Designing a minibinder against translation initiation factor IF-3

The target is translation initiation factor IF-3 from Pasteurella multocida.

Target sequence: MKTVKKAPVANRPNRINDEIRVKEVRLIDQDGEQAGIVSIQQALEMAEQAELDLVEISPNAEPPVCRIMNYGKFLYEKGKAAKEQKKKQKVVQVKEIKFRPGTDEGDYQVKLRSLIRFLEEGDKAKITVRFRGREMAHQDIGLEVLERVKNDLAEISVVESAPGRLEGRQAVMVLAPKKK

Starting binder sequence: SFYRYRRLREGQSRLADLFHAVSEAAFLGPSADEPISPEEDRYLNSLHERAGQFFRKLAPYSRHFRSVPAEDIDELLDELDDFLDELERWLRSQ

Modelled complex:
Amino acid sequence: MKTVKKAPVANRPNRINDEIRVKEVRLIDQDGEQAGIVSIQQALEMAEQAELDLVEISPNAEPPVCRIMNYGKFLYEKGKAAKEQKKKQKVVQVKEIKFRPGTDEGDYQVKLRSLIRFLEEGDKAKITVRFRGREMAHQDIGLEVLERVKNDLAEISVVESAPGRLEGRQAVMVLAPKKK
Amino acid sequence: SFYRYRRLREGQSRLADLFHAVSEAAFLGPSADEPISPEEDRYLNSLHERAGQFFRKLAPYSRHFRSVPAEDIDELLDELDDFLDELERWLRSQ
């Protein structure tokens, strides 16, 4: 019969100092030098002498790997770095522009400028050509619009999803921005 | 004696739990996408530095418990209680 464990410390990244309940550890000192495999008591004493913390950095190693460091400073800097990295994981939006098969040149250029702006801002562009009534008989005209958009934006985009056959009454292409 | 040692160990555990909760809430919580003001950043840096000072003071007192004067342990634990209350108040304000 397993005994019920005291509530675990959820989501803590590292055990430190007296939380490390093993007999031996592989020790890395504050300068990154390996001190080898030492007893936990020797590791704690070395950390105390350095006026730093003993931090378990690889709990699943055998023996666990520990390092002597300033844990408060480590967590602060790690937290700031993680926040900055998460900020850089920008949510890419998909911005849609709709064309008609017979889009005139003026309307085309307005919409093209919007597509350029979307791509330059790092967003994907969804280009949709919608067919109505008799336009369904001339699907090639709508596909030519998509081909033109692809070619006009070739220097700043890559085709992520090319138009296939119509789905319902529309043809769709998705362009992604080129990596800087 | 036994009560004082237990209080010391419980203080260490509570500090570790609260400090990690504060660090997580400050940097990885629901507001992680918003910038931290310079004033709040200085305060958070101060909290992390002070928590580190407590970690380093508590560990030797726990390891050398029988050699540390009782009044020194009681004083450190009183200071720790004040700090833990500050951490909890910060967390509740989030």

All structures and binding outcomes here are computed predictions, not laboratory measurements.

Trial 1. Problem: In the starting binder, our first baseline, N45 in helix 2 rests against target Y76, and S62 hydrogen-bonds to target D18. What happens with N45Y and S62I together? Solution: The modelled interaction gets much stronger, and both edits enter the baseline. Y45 packs against target Y76 and I62 against target D18, while binder Q12 and S13 gain hydrogen bonds to target N17 and E19. Larger side chains plausibly cover these surfaces better, but this trial cannot divide the credit.

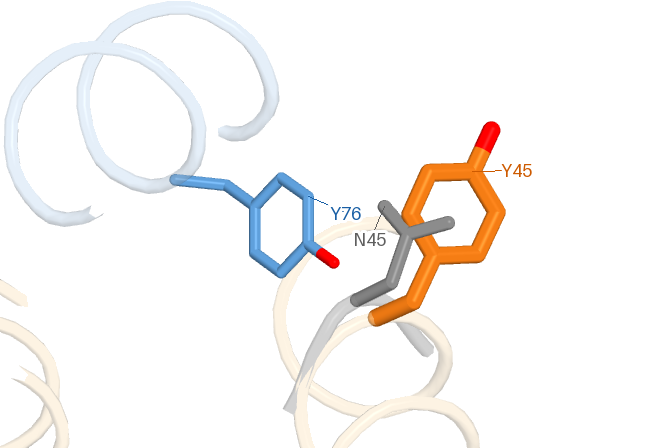
N45Y beside target Y76, with the old side chain in gray, the new one in orange and the target in blue. Dashes in these pictures mark polar contacts in a single prediction; only those that persist from model to model count as bonds in the text.

Trial 2. Problem: Binder H64, in helix 2, hydrogen-bonds to target E48. What does a full positive charge, H64R, do here? Solution: The design ranks about the same, so H64 stays. The arginine forms salt bridges with target E45 and E48. Charge pairs must compete with water, which may leave little net gain.

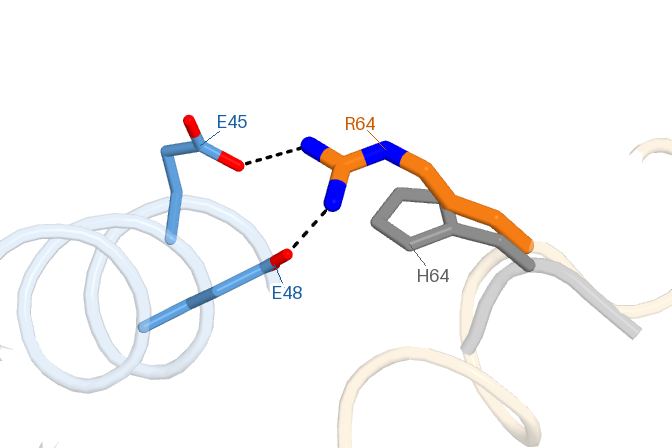
H64R with target E45 and E48.

Trial 3. Problem: In helix 1, binder H20 lies against A10, R12 and P13 of a target loop. How does H20L fare? Solution: The modelled interaction gets weaker, and the baseline keeps H20. Leucine still reaches target A10 and R12 but loses P13, suggesting that a flat ring fits this loop better than a branched side chain.

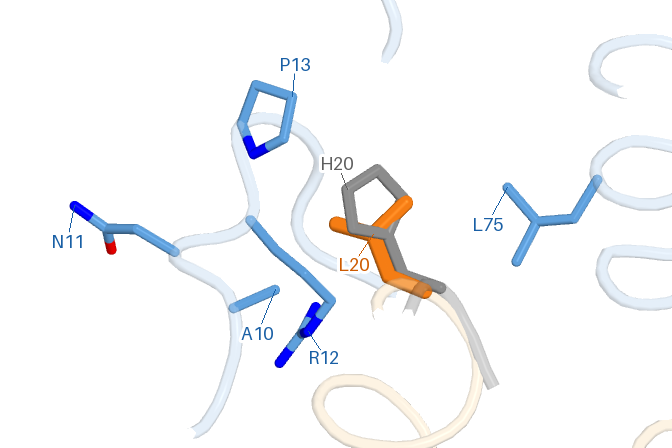
H20L with target A10, N11, R12, P13 and L75.

Trial 4. Problem: S31, in the binder's loop, only grazes target K83. What follows from removing its side chain with S31G? Solution: The design ranks slightly higher and becomes the baseline. G31 makes no lasting target contact, though binder F19 now meets target Y76. Glycine's backbone freedom may let the loop settle more comfortably.

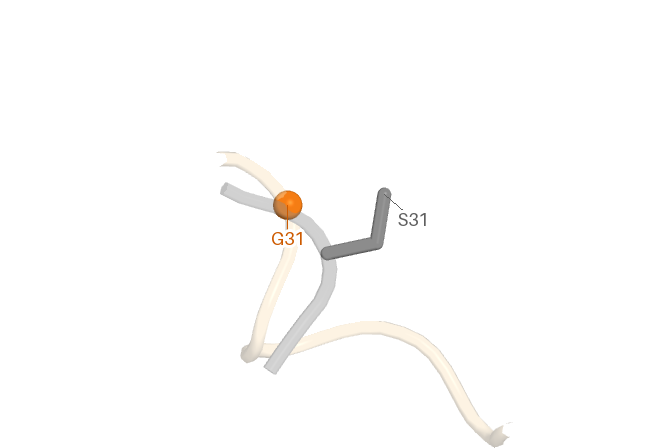
S31G, with no target residue near enough to draw.

Trial 5. Problem: In the same loop, binder D33 forms a salt bridge with target K90. Does the nonpolar edit D33V change the ranking? Solution: It stays about level, and D33 remains. Valine packs against target K90, and binder Y3 and R7 pick up contacts with target K2. The new contacts may roughly offset the lost charge pair.

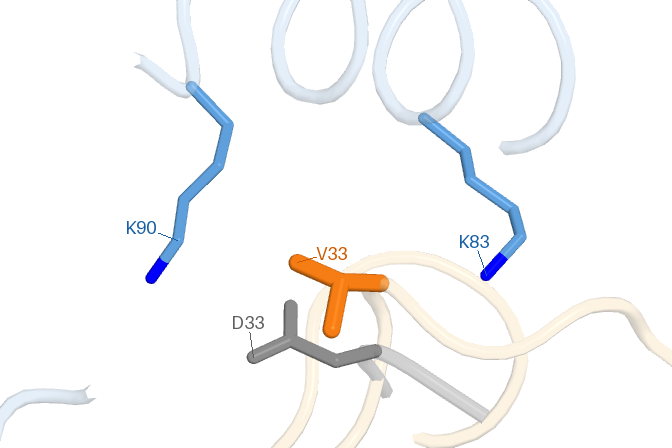
D33V with target K83 and K90.

Trial 6. Problem: Binder P60 sits within helix 2, against target E48. What should we expect from P60R? Solution: The modelled interaction gets slightly stronger, and R60 is carried forward. The arginine only brushes target E48, so a salt bridge is an unlikely explanation. Removing proline may instead relax the helix, along which binder H48 and R56 gain packing against target L75 and L52.

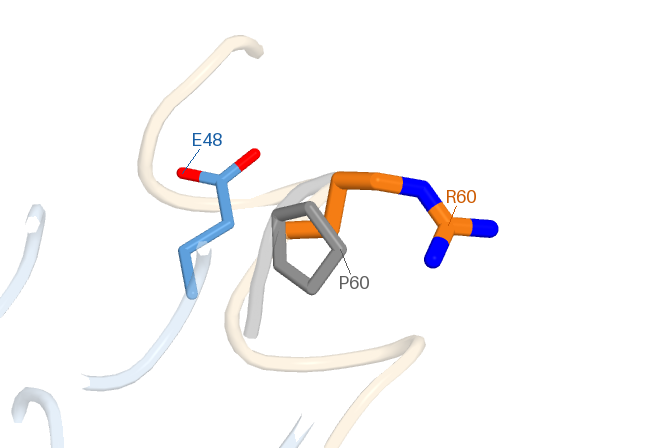
P60R with target E48.

Trial 7. Problem: Binder I62 rests on target D18. What if I62S restores the starting serine while binder Y45 stays? Solution: The design ranks lower, so I62 is retained. Serine hardly reaches target D18, and binder R9 and S13 lose hydrogen bonds to target D18 and E19. Isoleucine's bulk probably steadies this patch, which suggests that it contributes to the gain in trial 1.

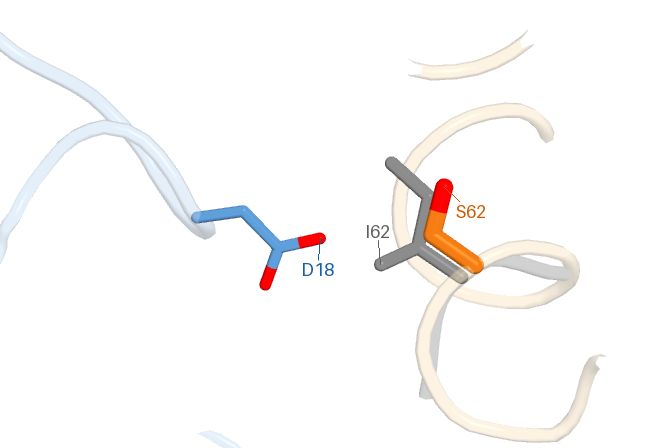
I62S with target D18.

Trial 8. Problem: Binder H48, in helix 2, lies against L75 and Y76 of a target helix. How does a nonpolar ring, H48F, compare? Solution: The modelled interaction gets weaker, and the edit is dropped. Phenylalanine keeps those contacts and adds target G72, but binder S13 loses its hydrogen bond to target E19, and binder H20 leaves target P13. Histidine's size or polarity may seat the binder better.

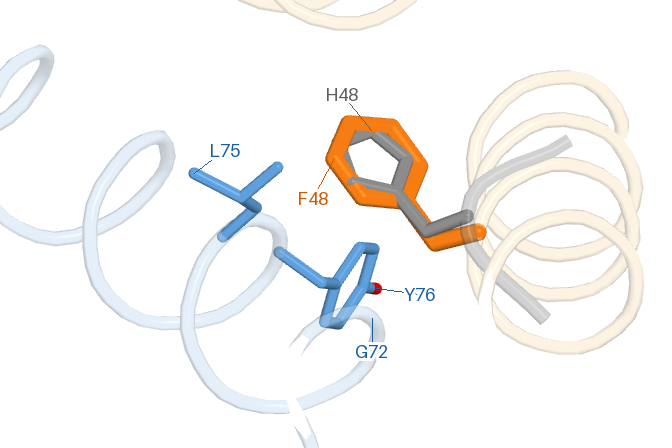
H48F with target G72, L75 and Y76.

Trial 9. Problem: Binder L18, in helix 1, has no regular target partner, while H48 contacts target L75 and Y76. What comes of combining L18I and H48V? Solution: The pair ranks lower, and neither is kept. I18 also lacks a partner, V48 meets target K73 and Y76, and binder D41 loses its salt bridge with target K80. A preference for histidine would fit this trial and trial 8, although L18I could also be responsible here.

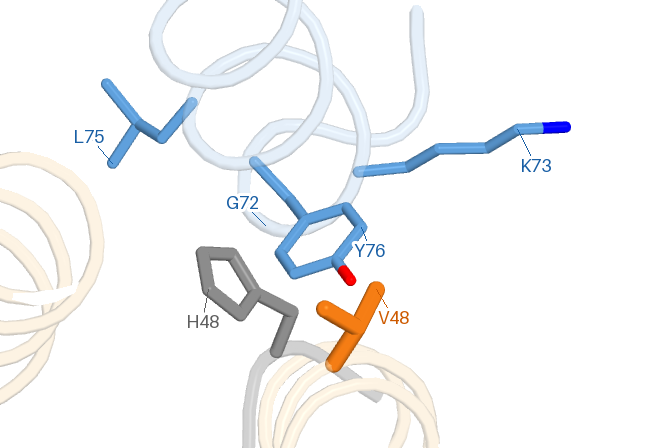
H48V with target G72, K73, L75 and Y76.

Trial 10. Problem: Binder L15, in helix 1, makes no consistent contact with the target. What is the effect of L15A? Solution: The modelled interaction gets stronger, and A15 joins the baseline. Alanine has no consistent contact either, but binder Q12 gains hydrogen bonds to the side chain and backbone of target D18, and binder F19 reaches target G72. The effect seems indirect, perhaps because less bulk lets helix 1 settle differently.

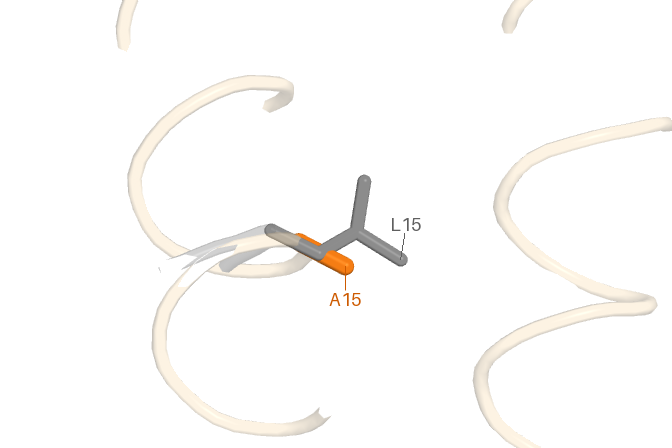
L15A, with no target residue close enough to show.

Trial 11. Problem: Nearby, binder D17 forms a salt bridge with target R12. Where does D17W rank? Solution: About level with the baseline, which keeps D17. Tryptophan spreads over target V4, K5, K6, A7 and P13, but the salt bridge goes, and binder A16 and H20 also lose hold of target R12. The gains and losses appear to cancel.

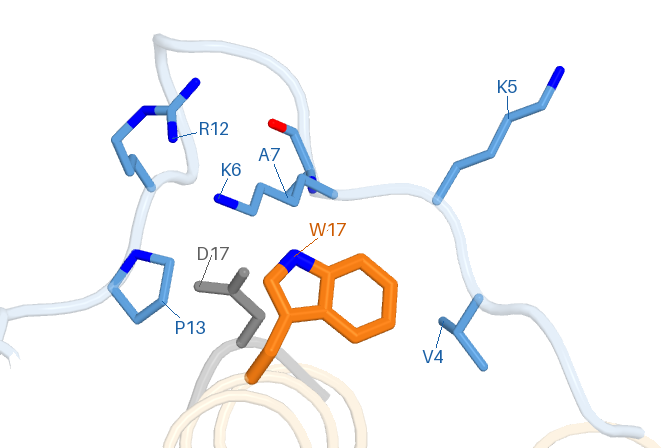
D17W with target V4, K5, K6, A7, R12 and P13.

Trial 12. Problem: A32, in the binder's loop, hydrogen-bonds to target K83 through its backbone. What does A32Y do? Solution: The modelled interaction is essentially unchanged, so A32 stays. Tyrosine preserves the backbone bond and adds packing against target K86 and K87. These flexible lysines may offer a ring little firm support.

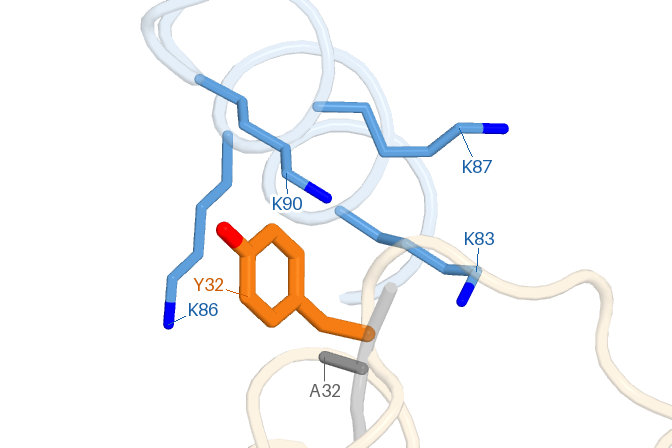
A32Y with target K83, K86, K87 and K90.

Trial 13. Problem: Binder R14, in helix 1, skims target K6 and A7. How does the design respond to R14Y? Solution: Its rank hardly moves, and R14 remains. Tyrosine lies along target V4 through A7, while binder F19 and H20 lose contact with target G72 and L75, respectively. Packing near the target's possibly mobile N-terminus may only compensate for losses elsewhere.

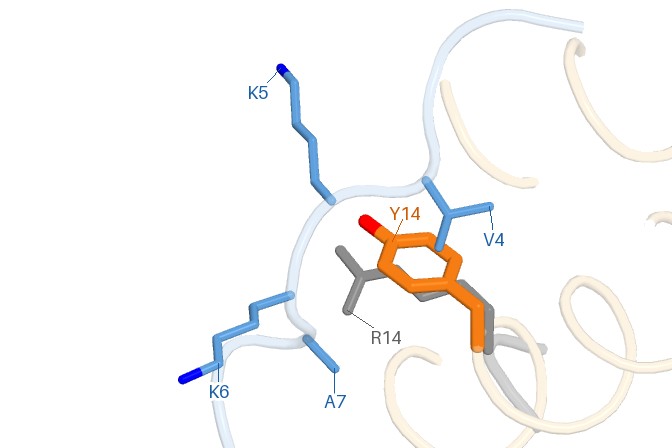
R14Y with target V4, K5, K6 and A7.

Trial 14. Problem: With R60 and A15 now in the baseline, binder D33 makes only glancing contact with target K83. What does D33V do in this setting? Solution: The modelled interaction gets weaker, and D33 is kept. Valine again meets target K90, but binder H20, F55 and R56 lose contacts with target L75, G72 and E51, respectively. Since the same edit is neutral in trial 5, its effect seems to depend on the surrounding design.

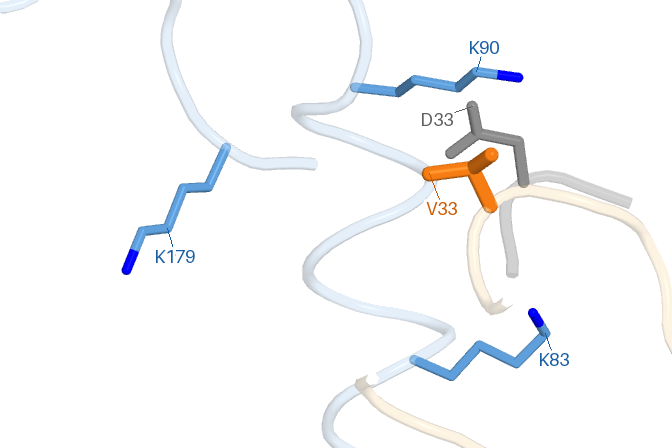
D33V with target K83, K90 and K179.

Trial 15. Problem: Binder H64 still hydrogen-bonds to target E48. How does H64K compare? Solution: The design ranks about the same, leaving the baseline as it is. Lysine forms a salt bridge with target E48. As with arginine, the charge pair seems to be worth about as much as histidine's hydrogen bond.

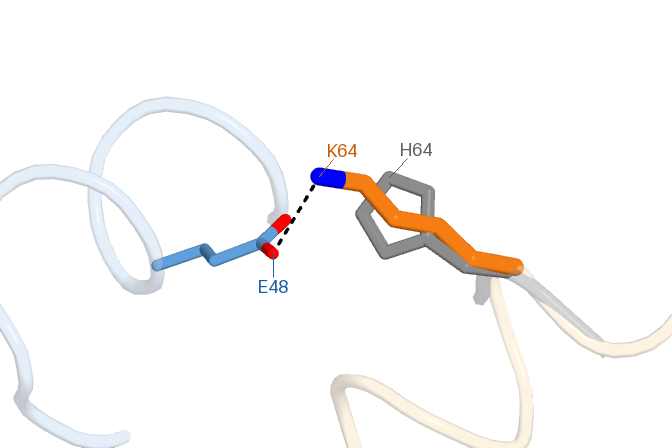
H64K with target E48.

The best design is the baseline from trial 10, which carries L15A, S31G, N45Y, P60R and S62I and ranks far higher than the start.

Final binder sequence: SFYRYRRLREGQSRAADLFHAVSEAAFLGPGADEPISPEEDRYLYSLHERAGQFFRKLARYIRHFRSVPAEDIDELLDELDDFLDELERWLRSQ

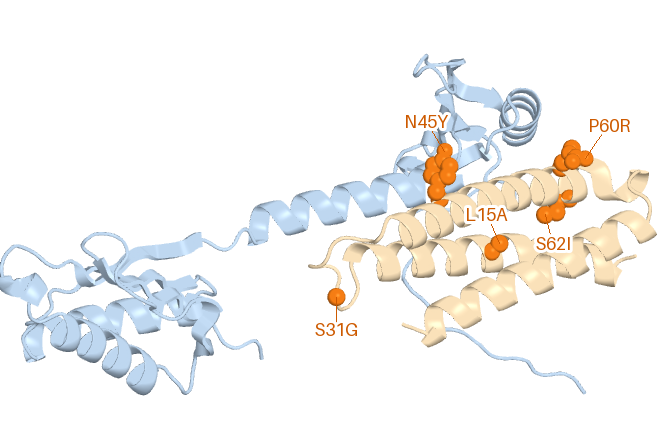
The final complex, with the target in pale blue, the binder in pale orange and the side chains that differ from the start as orange spheres.

What, then, does this target want? Along the target helix from Y71 to K83, the predictions favor a binder with aromatic packing from F19, F27, Y45 and F55, though none is tested alone, and histidine at position 48. Binder D41 pairs with target K80, and the binder's loop backbone holds target K83. Against the target loop from A10 to E19, they favor histidine at binder position 20 and isoleucine's bulk at 62, alongside hydrogen bonds from binder R9, Q12 and S13. Target E45 and E48 pair with binder R63, while histidine, lysine and arginine serve about equally at binder position 64.

Where the binder makes little direct contact, the predictions favor a small alanine at 15 and, slightly, glycine at 31 and arginine over proline at 60. They argue against leucine at 20, phenylalanine at 48, serine at 62 and, in the final design, valine at 33. Aromatic side chains at 14, 17 and 32 add contacts without strengthening predicted binding.